# Editing a minibinder against a sigma-70 family factor

The binder covered a largely helical surface of an RNA polymerase sigma factor of the sigma-70 family, from an Omnitrophica bacterium. That surface combined a hydrophobic patch, a polar stretch and a pair of arginines. All structures and binding effects described here came from computational prediction, not from experiment.

Target sequence: MEDASREELFRAWIEDYGGVISKIVRAYTFNRQDEDDLFQEVALQLWMSIPAFEGRSKPSTWIYKVALNTAFVWKRKEGKHPKETDASAVENEIDGMGLTPARAAENREDLDWLYEELRKLNKVNRSILLLYLEDLSYREMGEILGLSETNVGARLSRLKSRLADEYARRAK

Starting binder, 75 residues: MTAREKRRIQLLKDIDDFNPAIDALTKEKDDHLDKGYKMGAYTLEETEAGKADFDARLDYLMDLQNGKLEALWAL

The two are predicted to dock like this:
């Protein structure tokens, strides 16, 4: 009985939040195999977390917490992985916007740049930017990351300024 | 209480203890920029120098706080 309910909840989480999980894991990995491995680790941690999920927080907040914490401490195995990423979940968002082929090519270059910049950020600032792109409130971001709303706002303001400067430099 | 749990509690406290200083510096920076850019209290050069100083001090505190967050997440 509880196992059937747990399985239903888990399936719903993966269905509803798989895209977000993919965006997070892409920002913490450099190749498709590591993305797949980390995604599976996040899925395992979500499954393991269900008994502790008491239903008081929003599922989205819980899932962001689990995914970010898992990605943050994840250690890829020693090996040779090319520094390259191909995020299908981000492409799905662009497909949902009804973009033309020429627009899709431009957006692909901007997305590649964004992920390059995300990977240059320290893990805390990377998490802040990822959550911001998901339209979370500063309060929700603070709850997930353990920071005050004011602190989140200050970090985000400085991140946005830095990214704007870097983007302007890229266009030159 | 386990050693891991004691470390977690201490790290959470350490992280939270940085917030008042970061918040105060953020407010001081914003006041400086208002005075410089909006009120003309400083030259542009003075305004930008102060901004750079506040940003360096904020970077320092935020980097220290990041170290505590990373240690917490590694538990």
């Amino acid at each position: 009985m509880e196992d059937a309910s747990r399985e239903e909840l888990f399936r719903a989480w993966i269905e509803d939040y798989g895209g977000v999980i993919s965006k997070i894991v892409r920002a913490y990995t450099f190749n498709r195999q590591d993305e797949d491995d980390l995604f599976q680790e996040v899925a395992l941690q979500l499954w393991m977390s269900i008994p502790a999920f008491e239903g008081r927080s929003k599922p989205s907040t819980w899932i962001y917490k689990v995914a970010l914490n898992t990605a943050f401490v994840w250690k890829r195995k020693e090996g040779k992985h090319p520094k390259e990423t191909d995020a299908s979940a981000v492409e799905n968002e662009i497909d949902g916007m009804g973009l033309t082929p020429a627009r899709a090519a431009e957006n692909r270059e901007d997305l590649d740049w964004l992920y390059e910049e995300l990977r240059k950020l320290n893990k805390v600032n990377r998490s802040i930017l990822l959550l911001y792109l998901e339209d979370l409130s500063y309060r929700e971001m603070g709850e997930i990351l353990g920071l005050s709303e004011t602190n989140v706002g200050a970090r985000l303001s400085r991140l946005k300024s830095r990214l704007a400067d870097e983007y302007a430099r890229r266009a030159k | 209480m386990t050693a891991r749990e004691k470390r977690r509690i201490q790290l959470l406290k350490d992280i939270d203890d940085f917030n008042p200083a970061i918040d105060a510096l953020t407010k001081e920076k914003d006041d400086h920029l208002d005075k410089g850019y909006k009120m003309g209290a400083y030259t542009l050069e003075e305004t930008e120098a102060g901004k750079a100083d506040f940003d360096a001090r904020l970077d320092y505190l935020m980097d220290l706080q990041n170290g505590k967050l990373e240690a917490l997440w590694a538990l």

Two binder helices formed the interface. Helix 1 lay along the target's S148, T150, N151 and A154. Helix 2 ran from target R158 and R155 to the hydrophobic V124, L147, L145 and F72. Each trial edited the best design so far, called the incumbent, and was compared with it.

## Trial 1: E48K

E48K left predicted binding about the same. The edit reversed a charge on helix 2, but neither side chain made steady contact with the target. The starting design remained the incumbent.

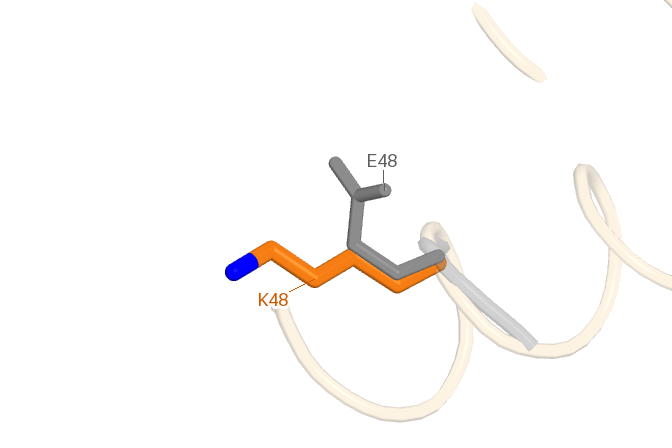
E48K, with the old binder laid onto the new pose and no target residue near enough to draw; close-ups show old side chains in gray, new ones in orange and target residues in blue. Dashes in these pictures mark polar contacts in a single prediction; some don't hold up in repeat predictions, and the text doesn't count them.

## Trial 2: T26V/W73R

The calculation was essentially indifferent to T26V/W73R, and the pair was not kept. On helix 1, valine preserved threonine's contact with target A154 and added T150. On helix 2, arginine still lay against target F72, but exchanged tryptophan's contact with L145 for a hydrogen bond to target N69. Gains and losses may have balanced.

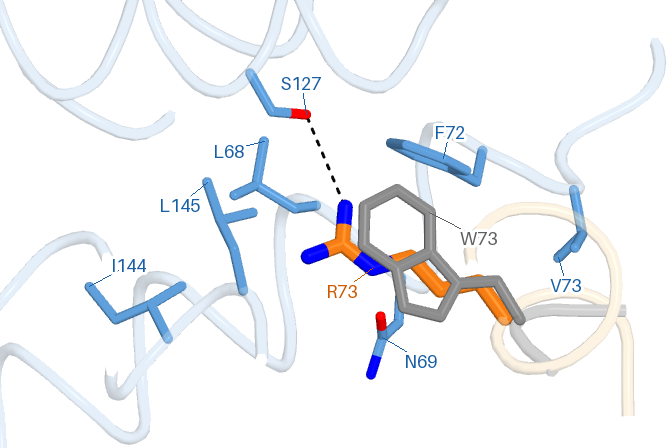
W73R near target N69, F72 and L145.

## Trial 3: M62W

M62W was predicted to boost binding and gave a new incumbent. Methionine, on helix 2, had rested against target A154 and R155. Tryptophan kept both, reached R158 and hydrogen-bonded to N151. Its broad ring suits flat arginine side chains and carries a hydrogen-bond donor, which probably outweighed the loss of a backbone hydrogen bond between binder D55 and target R158.

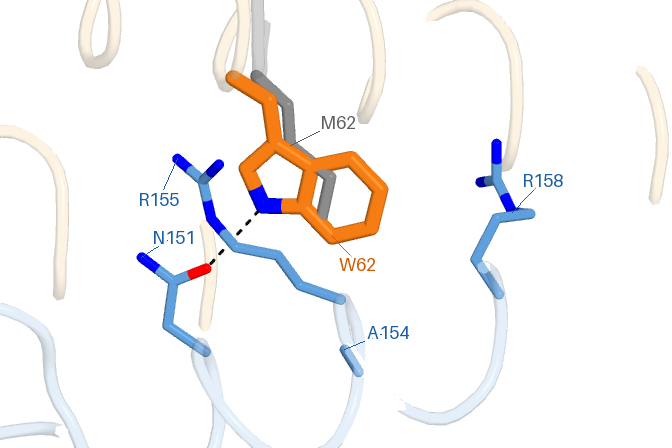
M62W among target N151, A154, R155 and R158.

## Trial 4: Q65R/A74G

Q65R/A74G was strongly disfavored by the calculation, which found no reliable pose. Binder Q65 had touched target L147 and hydrogen-bonded to N151 and R155, while binder A74 only grazed target V73. Arginine may have been repelled by R155, and glycine may have loosened the end of helix 2.

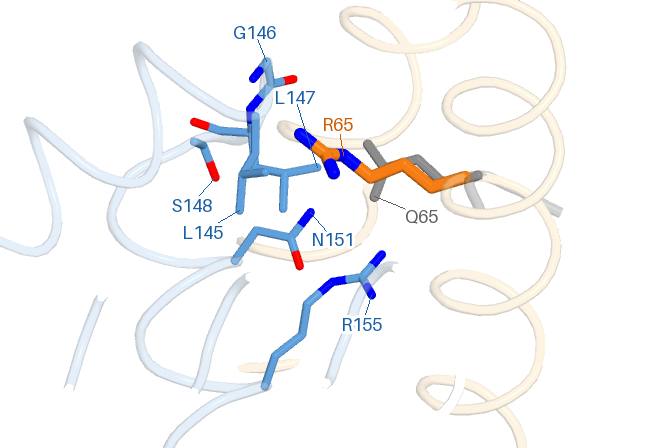
Q65R, laid onto the earlier pose, near target L147, N151 and R155.

## Trial 5: L69I/W73I

L69I/W73I was expected to reduce affinity sharply, and the binder could not be placed with confidence. Binder L69 had contacted target V124, and W73 had spanned target N69, F72, V124 and L145. Isoleucine is hydrophobic too, but it branches close to the backbone and lacks tryptophan's reach, so the pair may have covered this patch poorly.

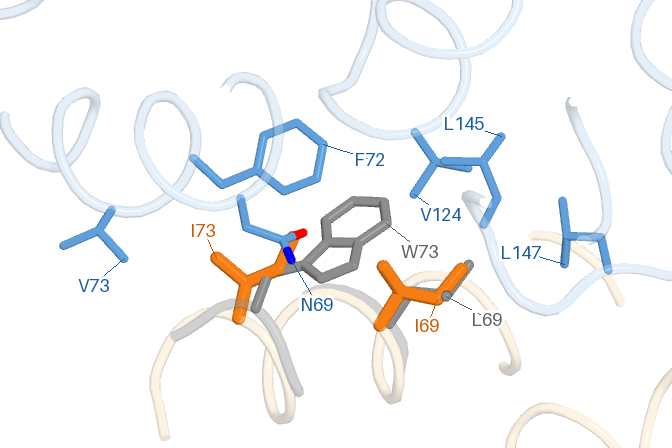
L69I/W73I, laid onto the earlier pose, near target F72, V124 and L145.

## Trial 6: D23N/W73F

The calculation heavily disfavored D23N/W73F. On helix 1, asparagine lost aspartate's hydrogen bond to target S148 and only brushed T150. Phenylalanine retained just target F72 among tryptophan's partners. Binder N19, I22 and T26 also lost contacts, suggesting a wider loosening that a new hydrogen bond from binder N66 to target N122 did not offset.

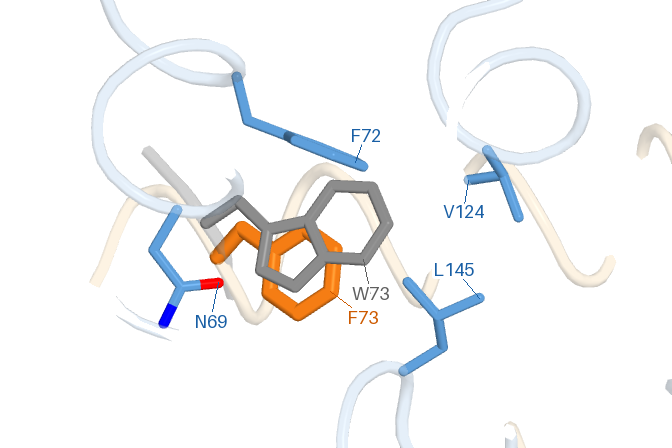
W73F near target N69, F72, V124 and L145.

## Trial 7: I22Q/D23N

I22Q/D23N was expected to enhance affinity, and both edits were carried forward. Glutamine lay against target N151 as isoleucine had, while asparagine again gave up the bond to S148. Binder N19 and T26 lost contacts, although binder K29 no longer sat close to the like-charged target R158. The contacts did not clearly explain the gain, but a polar side chain may have been a better neighbor for N151.

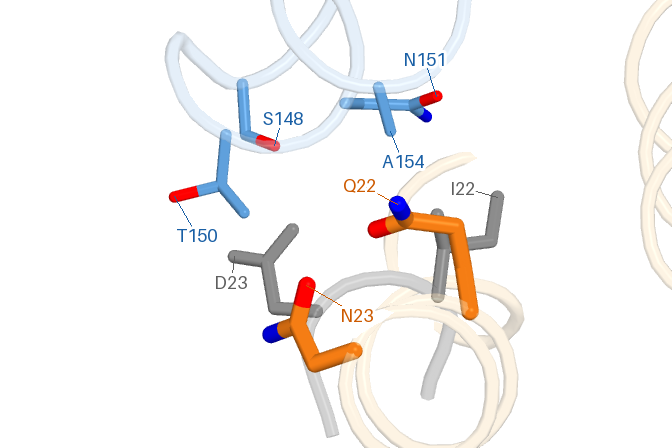
I22Q/D23N near target S148, T150, N151 and A154.

## Trial 8: Q22I

Q22I was predicted to diminish binding greatly. The restored isoleucine scarcely reached target N151, and new contacts from binder W73 and A74 to target K123 and F72 did not compensate. This single reversal showed that the calculation favored glutamine when N23 was present, and suggested that D23N had not helped on its own.

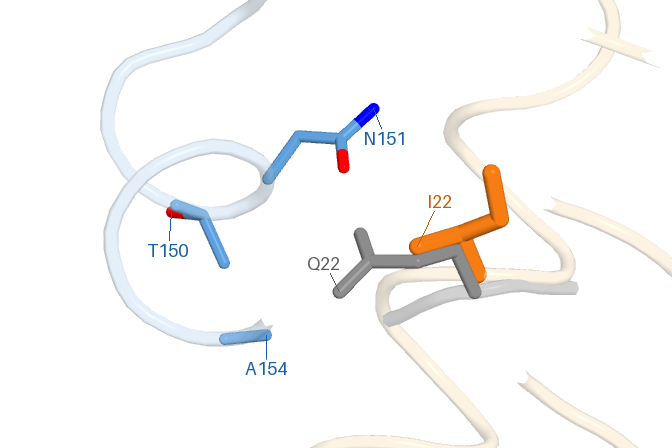
Q22I near target T150, N151 and A154.

## Trial 9: K51N/W73F

K51N/W73F was disfavored by the calculation. Shortening the helix 2 lysine removed its hydrogen bond to target S161. Phenylalanine held target F72 and L145 but lost V124, and binder K29 again approached target R158. Any of these changes could have contributed.

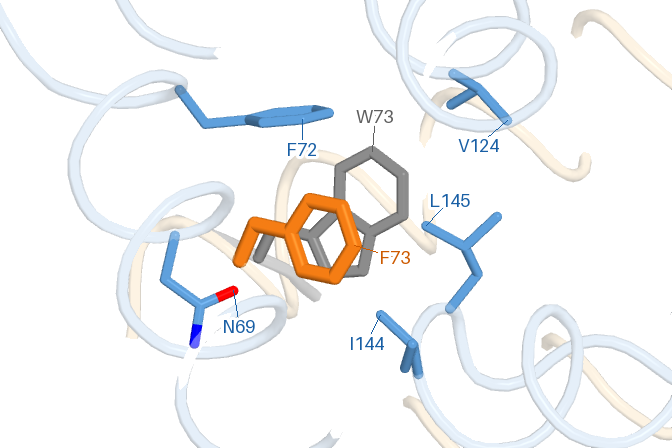
W73F near target F72, V124 and L145.

## Trial 10: N19E/W62E

With N19E/W62E, expected affinity hardly changed, and the incumbent stayed. Binder N19 had only skimmed target S148 and N151, whereas glutamate hydrogen-bonded to the first and lay against the second. At binder position 62, glutamate gave up tryptophan's bond to N151 and much of its packing, but formed salt bridges with target R155 and R158. Charge pairing, perhaps aided by E19, appeared to substitute for the ring.

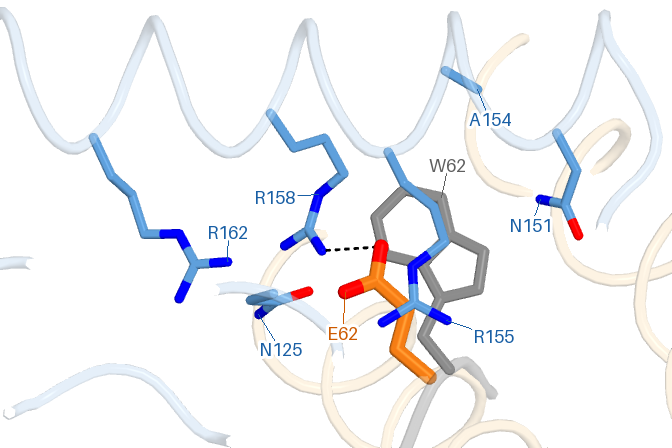
W62E near target N151, A154, R155 and R158.

## Trial 11: A41S

A41S made no appreciable difference to predicted binding and was not retained. The residue sat in a binder loop, where neither alanine nor serine steadily touched the target.

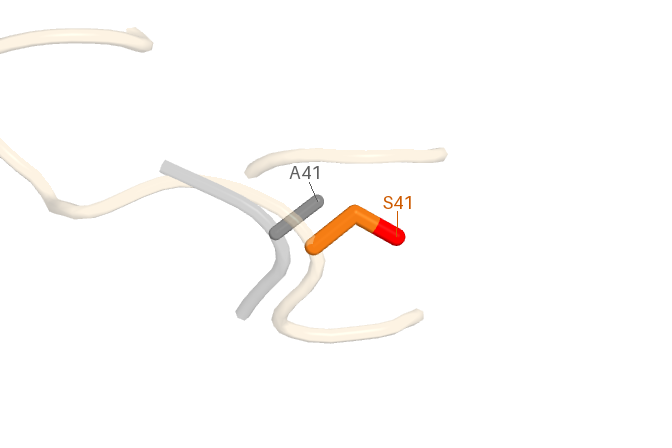
A41S, with no target residue near enough to draw.

## Trial 12: D59N/N66Q

A large drop in binding was predicted for D59N/N66Q, with no dependable pose. On helix 2, D59 had formed a salt bridge with target R158, and N66 had touched V124 and hydrogen-bonded to R155. Neutralizing the first and lengthening the second may have disturbed the hold on both arginines.

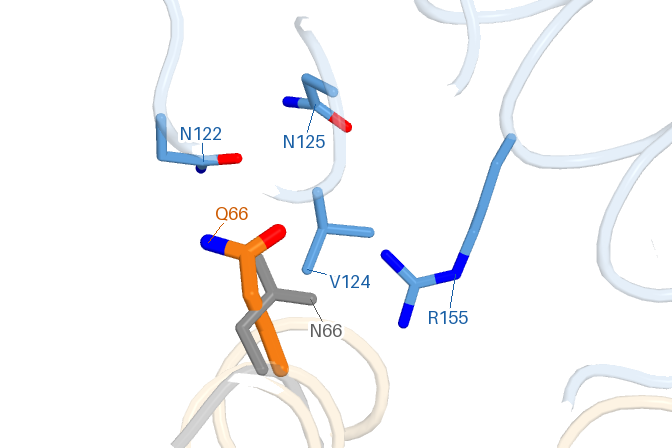
N66Q near target N122, V124 and R155.

## Trial 13: W62F/L69F

W62F/L69F was expected to reduce affinity substantially. At binder position 62, phenylalanine kept target A154 and R155 but lost R158 and, lacking a donor, the hydrogen bond to N151. Binder F69 met target V124 and L147 just as leucine had, while W73 exchanged target L145 for K123. The losses at position 62 offered a plausible explanation, though neither edit was isolated.

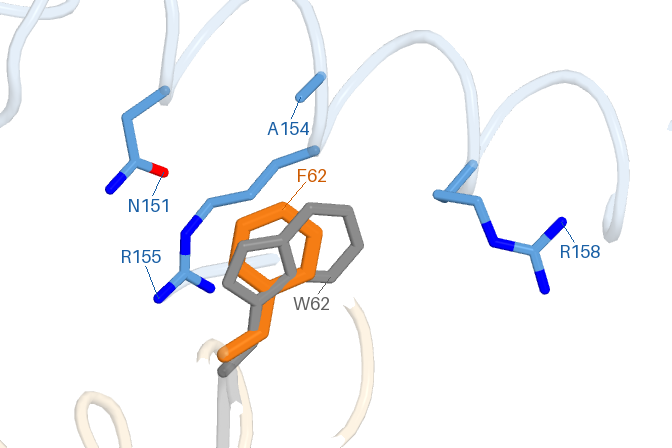
W62F near target N151, A154, R155 and R158.

## Trial 14: L69F/W73R

L69F/W73R was strongly disfavored, and its modelled pose was unreliable. The original binder residues had together covered target F72, V124, L145 and L147. Arginine had been tolerated at position 73 in trial 2, so the difficulty may have lain in this combination or in the changed incumbent.

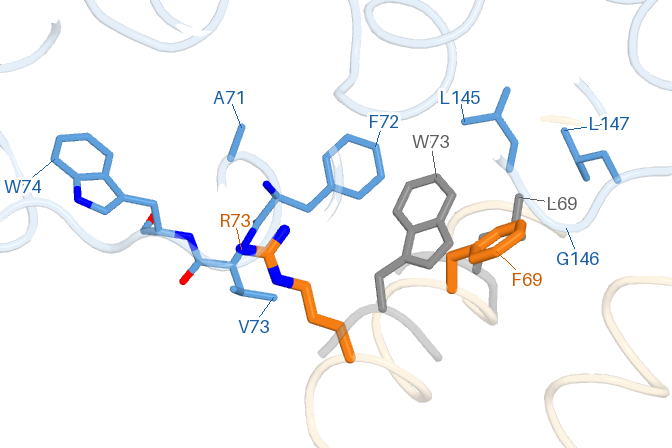
L69F/W73R, laid onto the earlier pose, near target F72, L145 and L147.

## Trial 15: Q22F/L69Q

Q22F/L69Q was predicted to diminish binding severely, leaving no trustworthy pose. The edits put a hydrophobic ring where binder Q22 had met the polar target N151, and an amide where L69 had met the hydrophobic V124 and L147. Either mismatch could have been responsible.

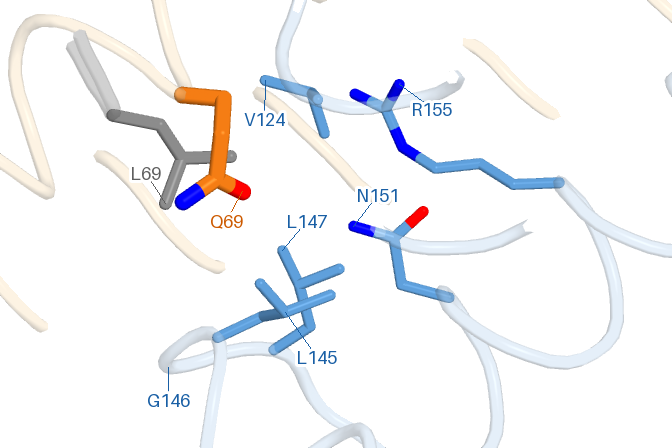
L69Q near target V124, L147 and R155.

## Trial 16: W62D/W73M

Expected affinity fell steeply with W62D/W73M, and the placement became uncertain. Both interface tryptophans were removed, one from target N151 and the arginines, the other from F72, V124 and L145. Aspartate may have been too short to bridge the arginines as glutamate had, and methionine offered less surface than the ring it replaced.

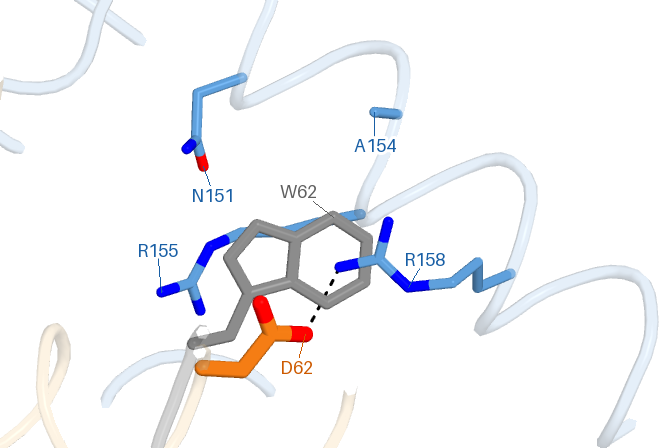
W62D near target N151, A154, R155 and R158.

## Trial 17: N66D/L69F

N66D/L69F was favored by the calculation, and this variant became the incumbent. Aspartate kept its contact with target V124, turned asparagine's hydrogen bond with R155 into a salt bridge and added a hydrogen bond to N122. Phenylalanine retained leucine's partners, target V124 and L147. Binder N19 and N23 gained contacts around target S148 and T150, while W73 lost V124 and L145. The charge pair was an appealing explanation, since L69F had fared badly in other pairings, but neither edit was tried alone.

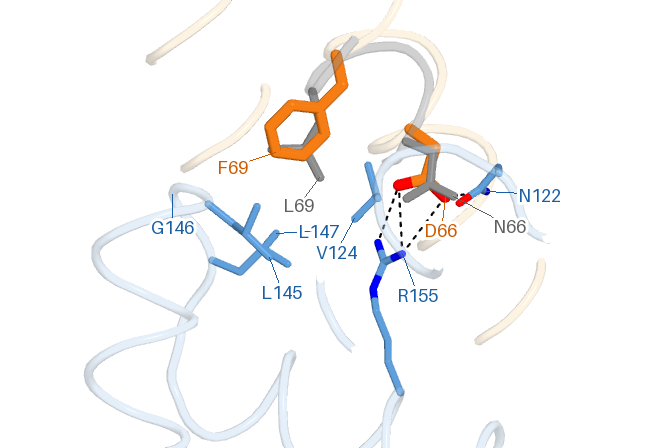
N66D/L69F near target N122, V124, L147 and R155.

## Trial 18: L58M/F69Y

The calculation disfavored L58M/F69Y by a wide margin. On helix 2, methionine lost leucine's marginal contact with target R158. Tyrosine kept V124 and L147, reached target L145 and hydrogen-bonded to its backbone. However, binder N19, Q22 and N23 lost contacts with target N151 or T150. The local gain may have come at the cost of displacing helix 1.

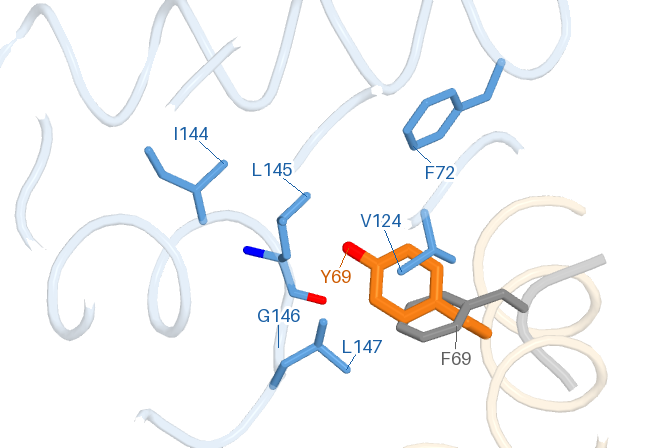
F69Y near target V124, L145 and L147.

## The final design

The best design was the incumbent from trial 17, carrying I22Q/D23N/M62W/N66D/L69F. It was predicted to bind far better than the start, with a confidently modelled interface.

Final binder: MTAREKRRIQLLKDIDDFNPAQNALTKEKDDHLDKGYKMGAYTLEETEAGKADFDARLDYLWDLQDGKFEALWAL

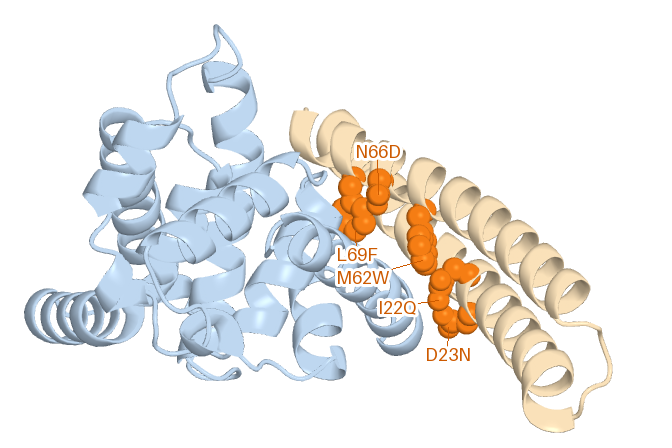
The final complex, with the target in pale blue, the binder in pale orange and side chains that differ from the start as orange spheres.

## What the target wants from a binder

The predictions favored acidic side chains facing the target's arginines, with binder D55 and D59 at R158 and D66 at R155. At binder position 62 they favored tryptophan, which covered both arginines and hydrogen-bonded to target N151, although glutamate was tolerated alongside N19E. Polar amides suited the surroundings of N151, with binder N19, Q22 and Q65 in the best design and direct support for Q22. The hydrophobic patch accommodated leucine or, alongside D66, phenylalanine at binder position 69, and no variant that replaced binder W73 was favored.

The predictions argued against isoleucine at binder position 22 beside N23. More tentatively, because the edits came in pairs, they warned against arginine at 65, losing the charge at 59, phenylalanine or aspartate at 62, and isoleucine, glutamine or tyrosine at 69. Edits away from the interface, at binder positions 41 and 48, offered no predicted benefit.